# Mutating a nanobody against a Bacillaceae mRNA interferase

The target is an mRNA interferase from Bacillaceae: MNVNKGDVYLADLGKGIESEQGGIRPVVIVSNHINNCYSPTVTIVPVTGQITEAKLPTHVELGFLINQERKSVVLVEQIKTISKKRLLQFITSLDSKLIDEIDDSISIQMQLVDF

The starting nanobody, numbered sequentially along its chain, is: EVQLVESGGGLVQAGGSLRLSCVASGISLISGLMAWYRQPPGNERDWVATIFGSSTYYADSVKGRFTVSRDNAKNTLYLQMNSLEPEDTATYYCWDFDYEIWGQGTLVTVSS

Predicted complex (target, then binder):
Amino acid sequence: MNVNKGDVYLADLGKGIESEQGGIRPVVIVSNHINNCYSPTVTIVPVTGQITEAKLPTHVELGFLINQERKSVVLVEQIKTISKKRLLQFITSLDSKLIDEIDDSISIQMQLVDF
Amino acid sequence: EVQLVESGGGLVQAGGSLRLSCVASGISLISGLMAWYRQPPGNERDWVATIFGSSTYYADSVKGRFTVSRDNAKNTLYLQMNSLEPEDTATYYCWDFDYEIWGQGTLVTVSS
Repeated sequence: MNVNKGDVYLADLGKGIESEQGGIRPVVIVSNHINNCYSPTVTIVPVTGQITEAKLPTHVELGFLINQERKSVVLVEQIKTISKKRLLQFITSLDSKLIDEIDDSISIQMQLVDF
Repeated sequence: EVQLVESGGGLVQAGGSLRLSCVASGISLISGLMAWYRQPPGNERDWVATIFGSSTYYADSVKGRFTVSRDNAKNTLYLQMNSLEPEDTATYYCWDFDYEIWGQGTLVTVSS
């Protein structure tokens, strides 16, 4: 229940189709505090360690926060809602600068700003 | 080239134990996120266990019976399977988060 915006959790996203990020992987909580407190669901953006596609303006680099040997990237364009039951383990919390970068990328994804 | 190779499968009686190995080449397993999955005959691939750093996670069906671990010196991921049941019969695969690759699998058959 203690889920906060900017937290990184290991989550079971289930089976993905094509380029959808699926399986067990880190996710960043991006939903607001009221949702996180009262809803059975959360809004997340998935993390990948594999850079296999052209870089998008909605990709946010996490550096070595998740993996000591490889940089990790948040794929903000794959934002989705999942059940809290899919959250397996807390990993870490992002600092405010990274949270702001992710928020900016969400605005880009939703075309709330020019880019 | 990055490869994952599973081994240690075989035929075992119910109540028995097996240890599976997944040897990585071209990739370091140190502190990485790795997982074991299994595919029962005629079914989809199911998550079994995950290791990330010093933390381990297990599907409910295997909690208390299976243990995932790694040996960084040997670049090897292990799955210790105890108290095996016929429902554990499957092809077991290891999976790497960073490269999103699978091994070829190793077959475990649990007979009653």

All structures and binding effects here come from computation rather than measurement.

## Round 1: serine 28 to threonine, threonine 50 to tryptophan, aspartate 98 to asparagine

Where these mutations are made, the binder's predicted affinity slips. Originally, Ser28 in CDR1 grazes target Glu69, Thr50 in CDR2 rests on target Leu10, and Asp98 in CDR3 hydrogen-bonds to target Gln50 and Asn67. The variant cannot be placed reliably, leaving the cause open. The starting sequence remains the working design.

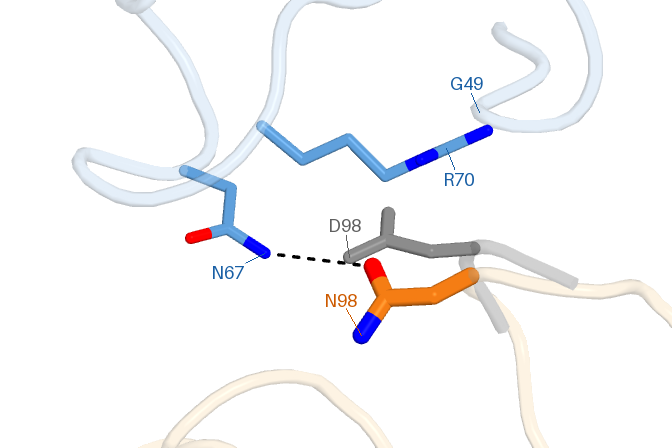
Aspartate 98 to asparagine near target Gly49, Asn67 and Arg70, with the old side chain gray, the new one orange and target residues blue. Each close-up shows one of several predicted models, with close polar atoms joined by dashes; the discussion ignores those that don't recur across predictions.

## Round 2: threonine 50 to isoleucine, tyrosine 99 to serine, glutamate 100 to glutamine

Adding these mutations should make binding weaker. In CDR3, they remove the Tyr99 ring lying against target Arg70 and the Glu100 charge paired with target Arg25. Isoleucine makes the position facing target Leu10 more hydrophobic. With no trustworthy pose, the effects cannot be separated, and all are dropped.

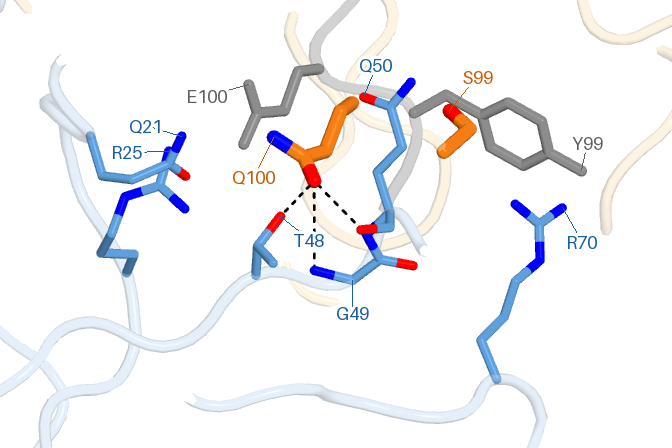
Glutamate 100 to glutamine and tyrosine 99 to serine, near target Arg25, Gln50 and Arg70.

## Round 3: glycine 32 to proline

The binder is changed at one CDR1 position, and a large enhancement of binding is predicted. Gly32 brushes target Asn67, and Pro32 only brushes target Ile66, but the whole binder shifts. Framework Arg45 and Asp46 gain a backbone hydrogen bond and a salt bridge, respectively, with target Lys15, while Phe97 leaves target Arg25. Replacing flexible glycine may restrain the loop in a useful shape. This variant becomes the working design.

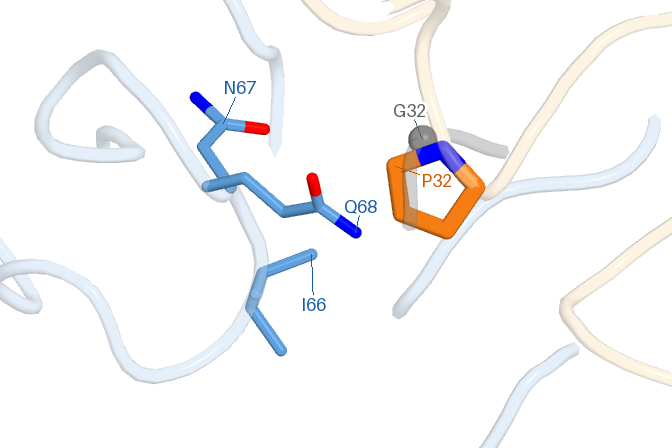
Glycine 32 to proline beside target Ile66, Asn67 and Gln68.

## Round 4: glutamate 100 to glutamine

Predicted engagement of the target by this variant persists essentially unchanged. Gln100 gives up the salt bridge to target Arg25 and a hydrogen bond to the target Gly49 backbone, but still hydrogen-bonds to target Thr48 and lies against target Gln50. Phe97 regains target Arg25, perhaps compensating. The charge seems dispensable, though the working design keeps Glu100.

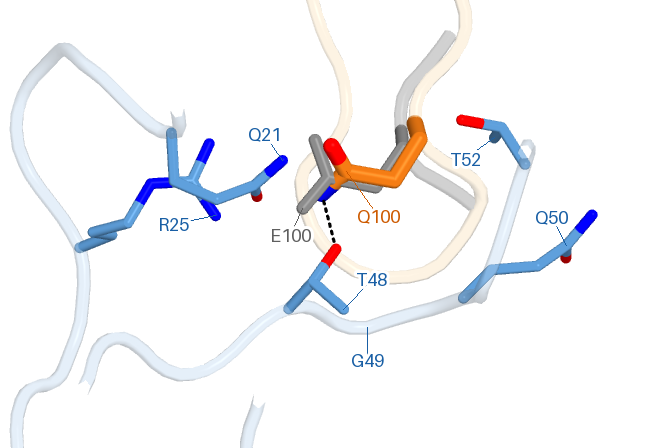
Glutamate 100 to glutamine among target Arg25, Thr48, Gly49 and Gln50.

## Round 5: tyrosine 57 to arginine, aspartate 98 to threonine, glutamate 100 to tyrosine

The complex bearing these mutations is likely far looser than with the working design. Tyr57 in CDR2 covers target Leu10 and Leu88 and hydrogen-bonds to target Gln89, while Asp98 touches target Asn67. Arginine may suit those leucines poorly, and tyrosine may crowd the polar site of Glu100, but no dependable pose confirms either idea. None is kept.

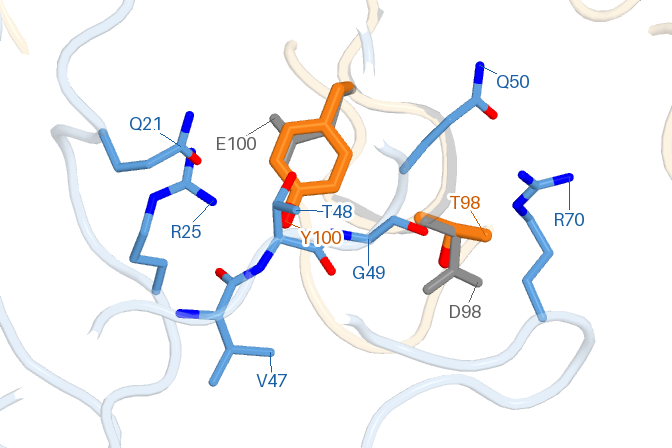
Glutamate 100 to tyrosine and aspartate 98 to threonine, overlaid on the earlier pose near target Arg25, Thr48 and Arg70.

## Round 6: tyrosine 99 to histidine

Where this mutation is made, predicted affinity falls sharply. Tyr99 lies against target Arg70, and aromatic rings pair well with arginine's flat, charged end. Histidine's smaller, more polar ring may do this less well, although the variant's placement is too uncertain to tell. Tyr99 stays.

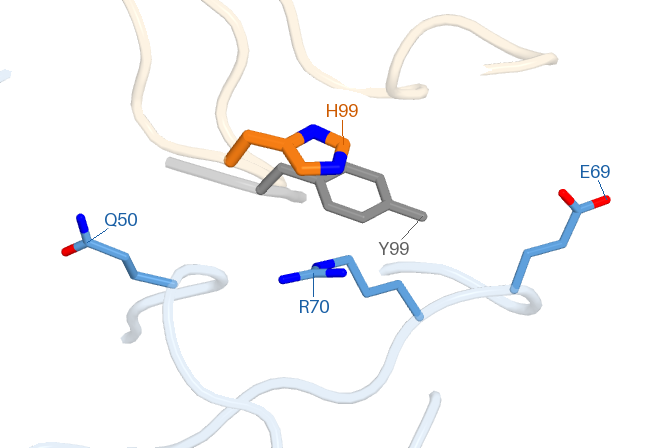
Tyrosine 99 to histidine near target Gln50, Glu69 and Arg70.

## Round 7: proline 32 to leucine, phenylalanine 97 to leucine, glutamate 100 to glutamine

Adding these mutations should make binding much weaker. Phe97 in CDR3 nestles among target Pro26, Val47, Thr48, Gly49 and Ile66, whereas Leu97 meets only target Arg25. The binder shifts, leaving Leu32 and Gln100 with glancing contacts. Since Gln100 alone is tolerated, suspicion falls on the leucines. The set is discarded.

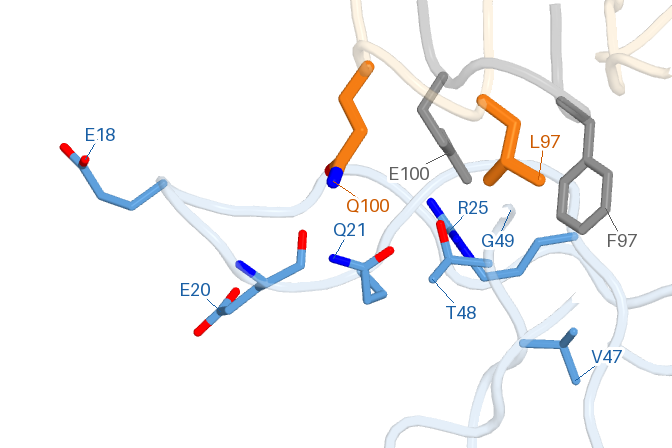
Phenylalanine 97 to leucine and glutamate 100 to glutamine, near target Gln21, Arg25 and Val47.

## Round 8: isoleucine 27 to leucine

The binder is changed by a conservative CDR1 swap, with no net effect predicted. Neither side chain keeps a lasting contact with the target, which probably explains the indifference. Ile27 remains.

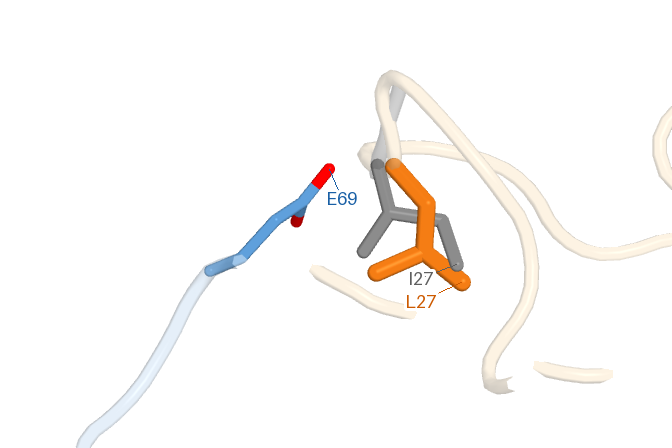
Isoleucine 27 to leucine, shown with target Glu69.

## Round 9: proline 32 to leucine, phenylalanine 97 to leucine, aspartate 98 to asparagine

Modelled engagement of the target by this variant wanes greatly. The binder shifts, Leu32 loses touch with the target, and Leu97 again reaches only target Arg25. Asn98 gains backbone hydrogen bonds to target Gln50 and Arg70, but these apparently cannot compensate. The two leucines remain suspects, neither tested alone, and nothing is carried forward.

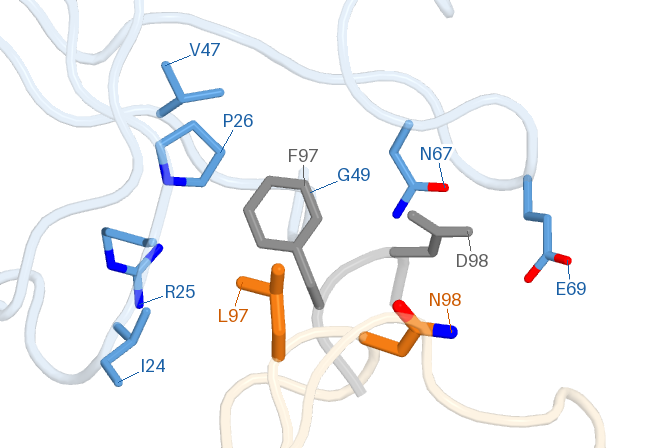
Phenylalanine 97 to leucine and aspartate 98 to asparagine, near target Arg25, Pro26, Val47 and Asn67.

## Round 10: serine 55 to glycine

The complex bearing this mutation is likely much looser than with the working design. Ser55 in CDR2 hydrogen-bonds to target Gln89, whereas Gly55 makes no stable contact. Arg45 also loses its bond to target Lys15. The serine may both anchor and steady its loop, and it is retained.

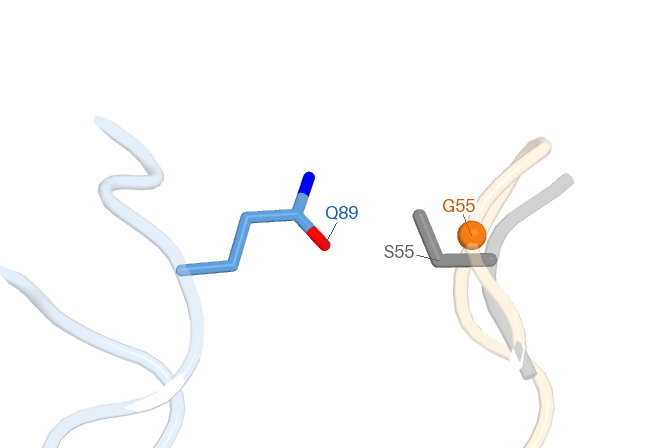
Serine 55 to glycine beside target Gln89.

## Round 11: leucine 29 to phenylalanine, threonine 50 to proline, glutamate 100 to histidine

Where these mutations are made, predicted affinity drops steeply. Beforehand, Leu29 in CDR1 skims target Glu69, Thr50 touches target Ile24, and Glu100 bonds to target Arg25, Thr48 and Gly49. Proline could distort the strand at position 50, and histidine might fit the glutamate's site badly, but there is no credible pose to inspect. The working design stands.

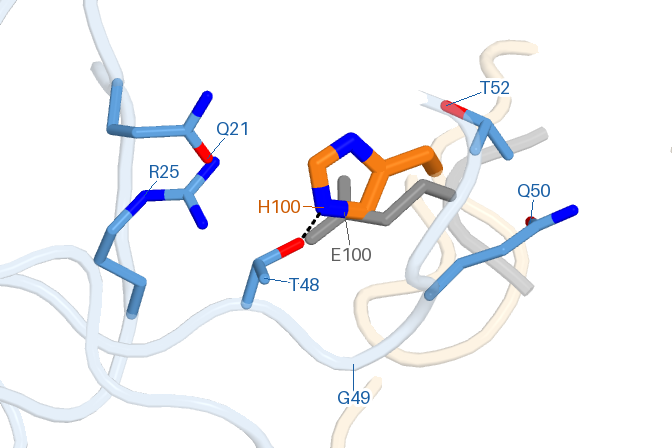
Glutamate 100 to histidine near target Arg25, Thr48 and Gln50.

## Round 12: leucine 29 to lysine

Adding this mutation should make binding far weaker. Yet Lys29 turns a faint contact with target Glu69 into a salt bridge, so the contacts do not explain the result. Exposed salt bridges often contribute little, and leucine may help support CDR1. Leu29 stays.

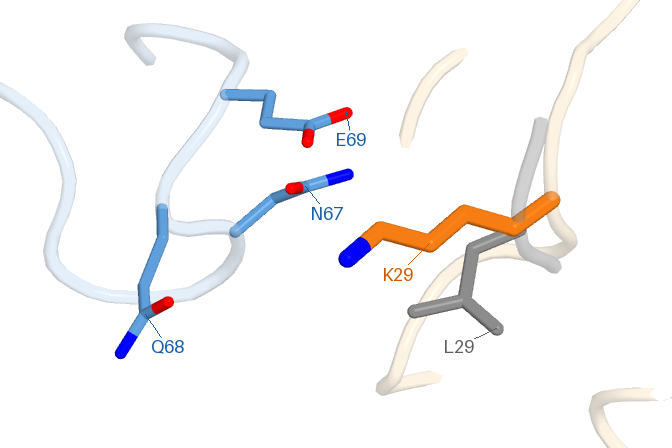
Leucine 29 to lysine near target Asn67, Gln68 and Glu69.

## Round 13: proline 32 to aspartate, aspartate 98 to proline, tyrosine 99 to glutamate

The binder is changed in CDR1 and CDR3, and severe impairment of binding is predicted. Asp32 grazes target Asn67, Pro98 touches target Asn67 and Arg70, and Glu99 forms a salt bridge with that arginine. However, Phe97 loses target Gly49 and Ile66. Charge pairing may be poor payment for a lost tyrosine ring and a disturbed phenylalanine. All three are dropped.

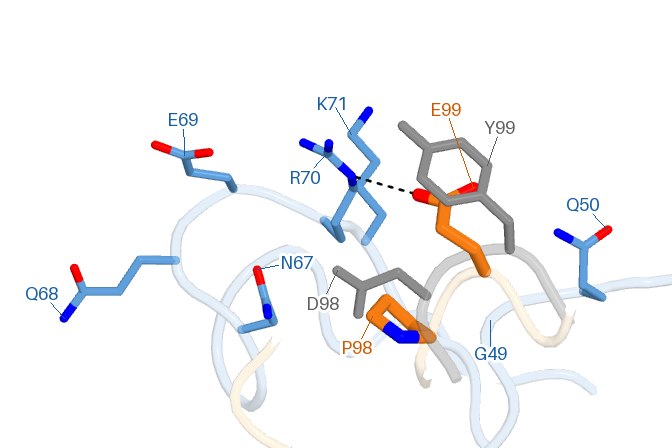
Aspartate 98 to proline and tyrosine 99 to glutamate, near target Gln50, Asn67 and Arg70.

## Round 14: serine 28 to aspartate, phenylalanine 52 to leucine, phenylalanine 97 to valine

Predicted engagement by this variant declines markedly. Ser28 hydrogen-bonds to target Glu69, which could repel an aspartate. Phe52 in CDR2 covers target Leu10, Gln89 and Ile91, and shrinking both it and Phe97 may leave gaps. The variant's pose is unresolved, so these remain inferences. None is kept.

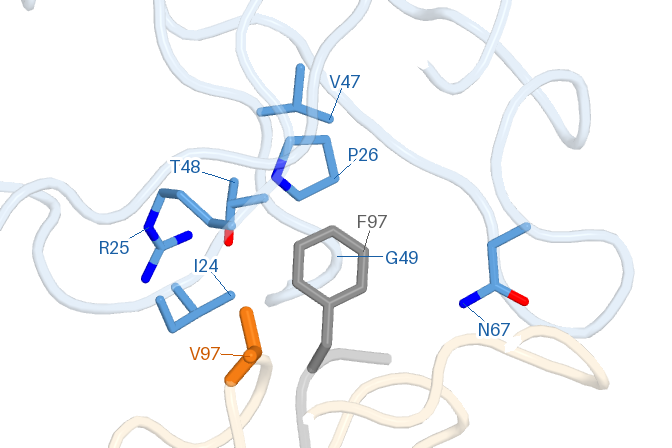
Phenylalanine 97 to valine near target Pro26, Val47, Thr48 and Gly49.

## Round 15: serine 28 to methionine, isoleucine 30 to valine, phenylalanine 97 to glutamine

The complex bearing these mutations is likely far looser than with the working design. Met28 loses the bond to target Glu69, while CDR1 position 30 has no persistent contact before or after. As the binder shifts, Gln97 leaves the phenylalanine's site and hydrogen-bonds to the target Ile24 backbone. That site again appears to prefer a ring, and the set is discarded.

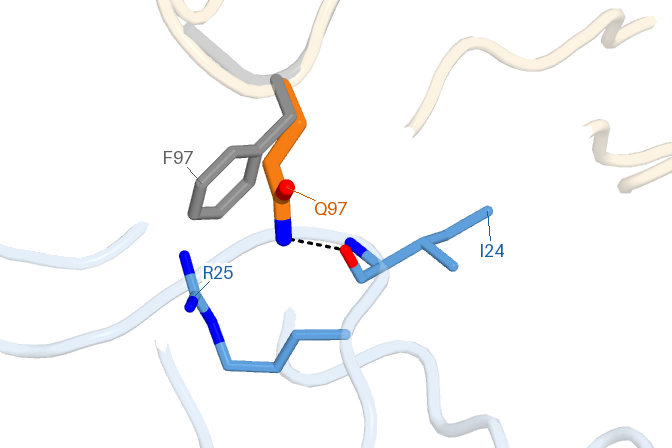
Phenylalanine 97 to glutamine near target Ile24 and Arg25, with the old binder overlaid on the new pose.

## Round 16: proline 32 to asparagine, threonine 50 to tyrosine, tyrosine 57 to aspartate

Where these mutations are made, predicted affinity climbs. Tyr50 extends the threonine's contact with target Ile24 to target Leu10 and Leu88, and hydrogen-bonds to target Gln89. It thus appears to inherit the role of Tyr57, whose replacement has no lasting contact. Asn32 settles against target Asn67. The binder shifts, giving up bonds to target Lys15 and Glu69, while framework Tyr37 gains a hydrogen bond to target Asp12. No mutation can be credited alone, and all three are kept.

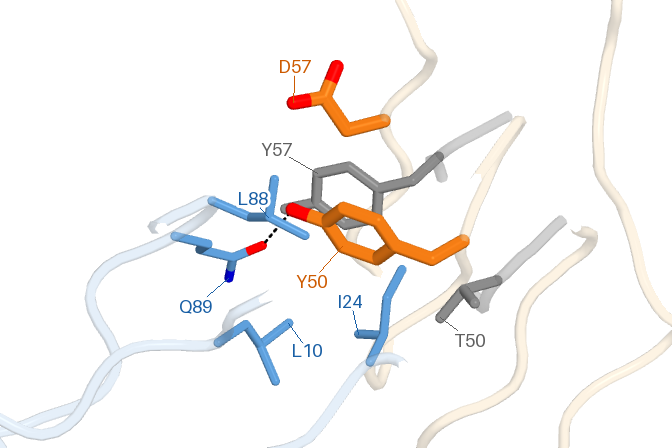
Threonine 50 to tyrosine and tyrosine 57 to aspartate, near target Leu10, Ile24, Leu88 and Gln89.

## The resulting design

The best design overall carries Asn32, Tyr50 and Asp57. Its interface is confidently modelled, and it is predicted to bind far better than the starting nanobody.

Its sequence is: EVQLVESGGGLVQAGGSLRLSCVASGISLISNLMAWYRQPPGNERDWVAYIFGSSTDYADSVKGRFTVSRDNAKNTLYLQMNSLEPEDTATYYCWDFDYEIWGQGTLVTVSS

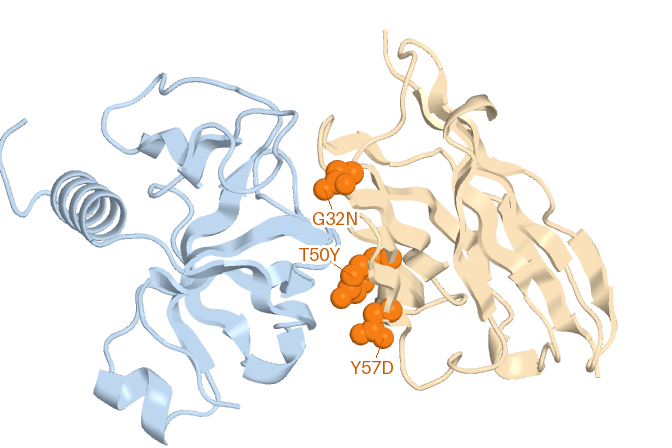
The final complex, with the target pale blue, the binder pale orange and side chains that differ from the start as orange spheres.

## What this target wants from a binder

The predictions favor aromatic cover for the target's hydrophobic strand residues. Binder Tyr50 and Phe52, supported by Leu33 and framework Tyr37, Trp47 and Trp95, together cover target Leu10, Ile24, Leu88 and Ile91. A tyrosine at 50 or 57 can span target Leu10 and Leu88 while bonding to target Gln89, which also favors the hydroxyl of binder Ser55.

In CDR3, they favor Phe97 against target Pro26 and Val47 through Gly49, and Tyr99 beside Asp98 at target Arg70. Binder position 100 accepts glutamate or glutamine, each bonding to target Thr48. In CDR1, proline beats glycine at 32, and asparagine serves in the final combination.

The changes to avoid are glycine at 55, histidine at 99 and lysine at 29. Non-aromatic residues at 97 also fare badly, though they are tested only in combinations. A new salt bridge does not by itself bring tighter predicted binding.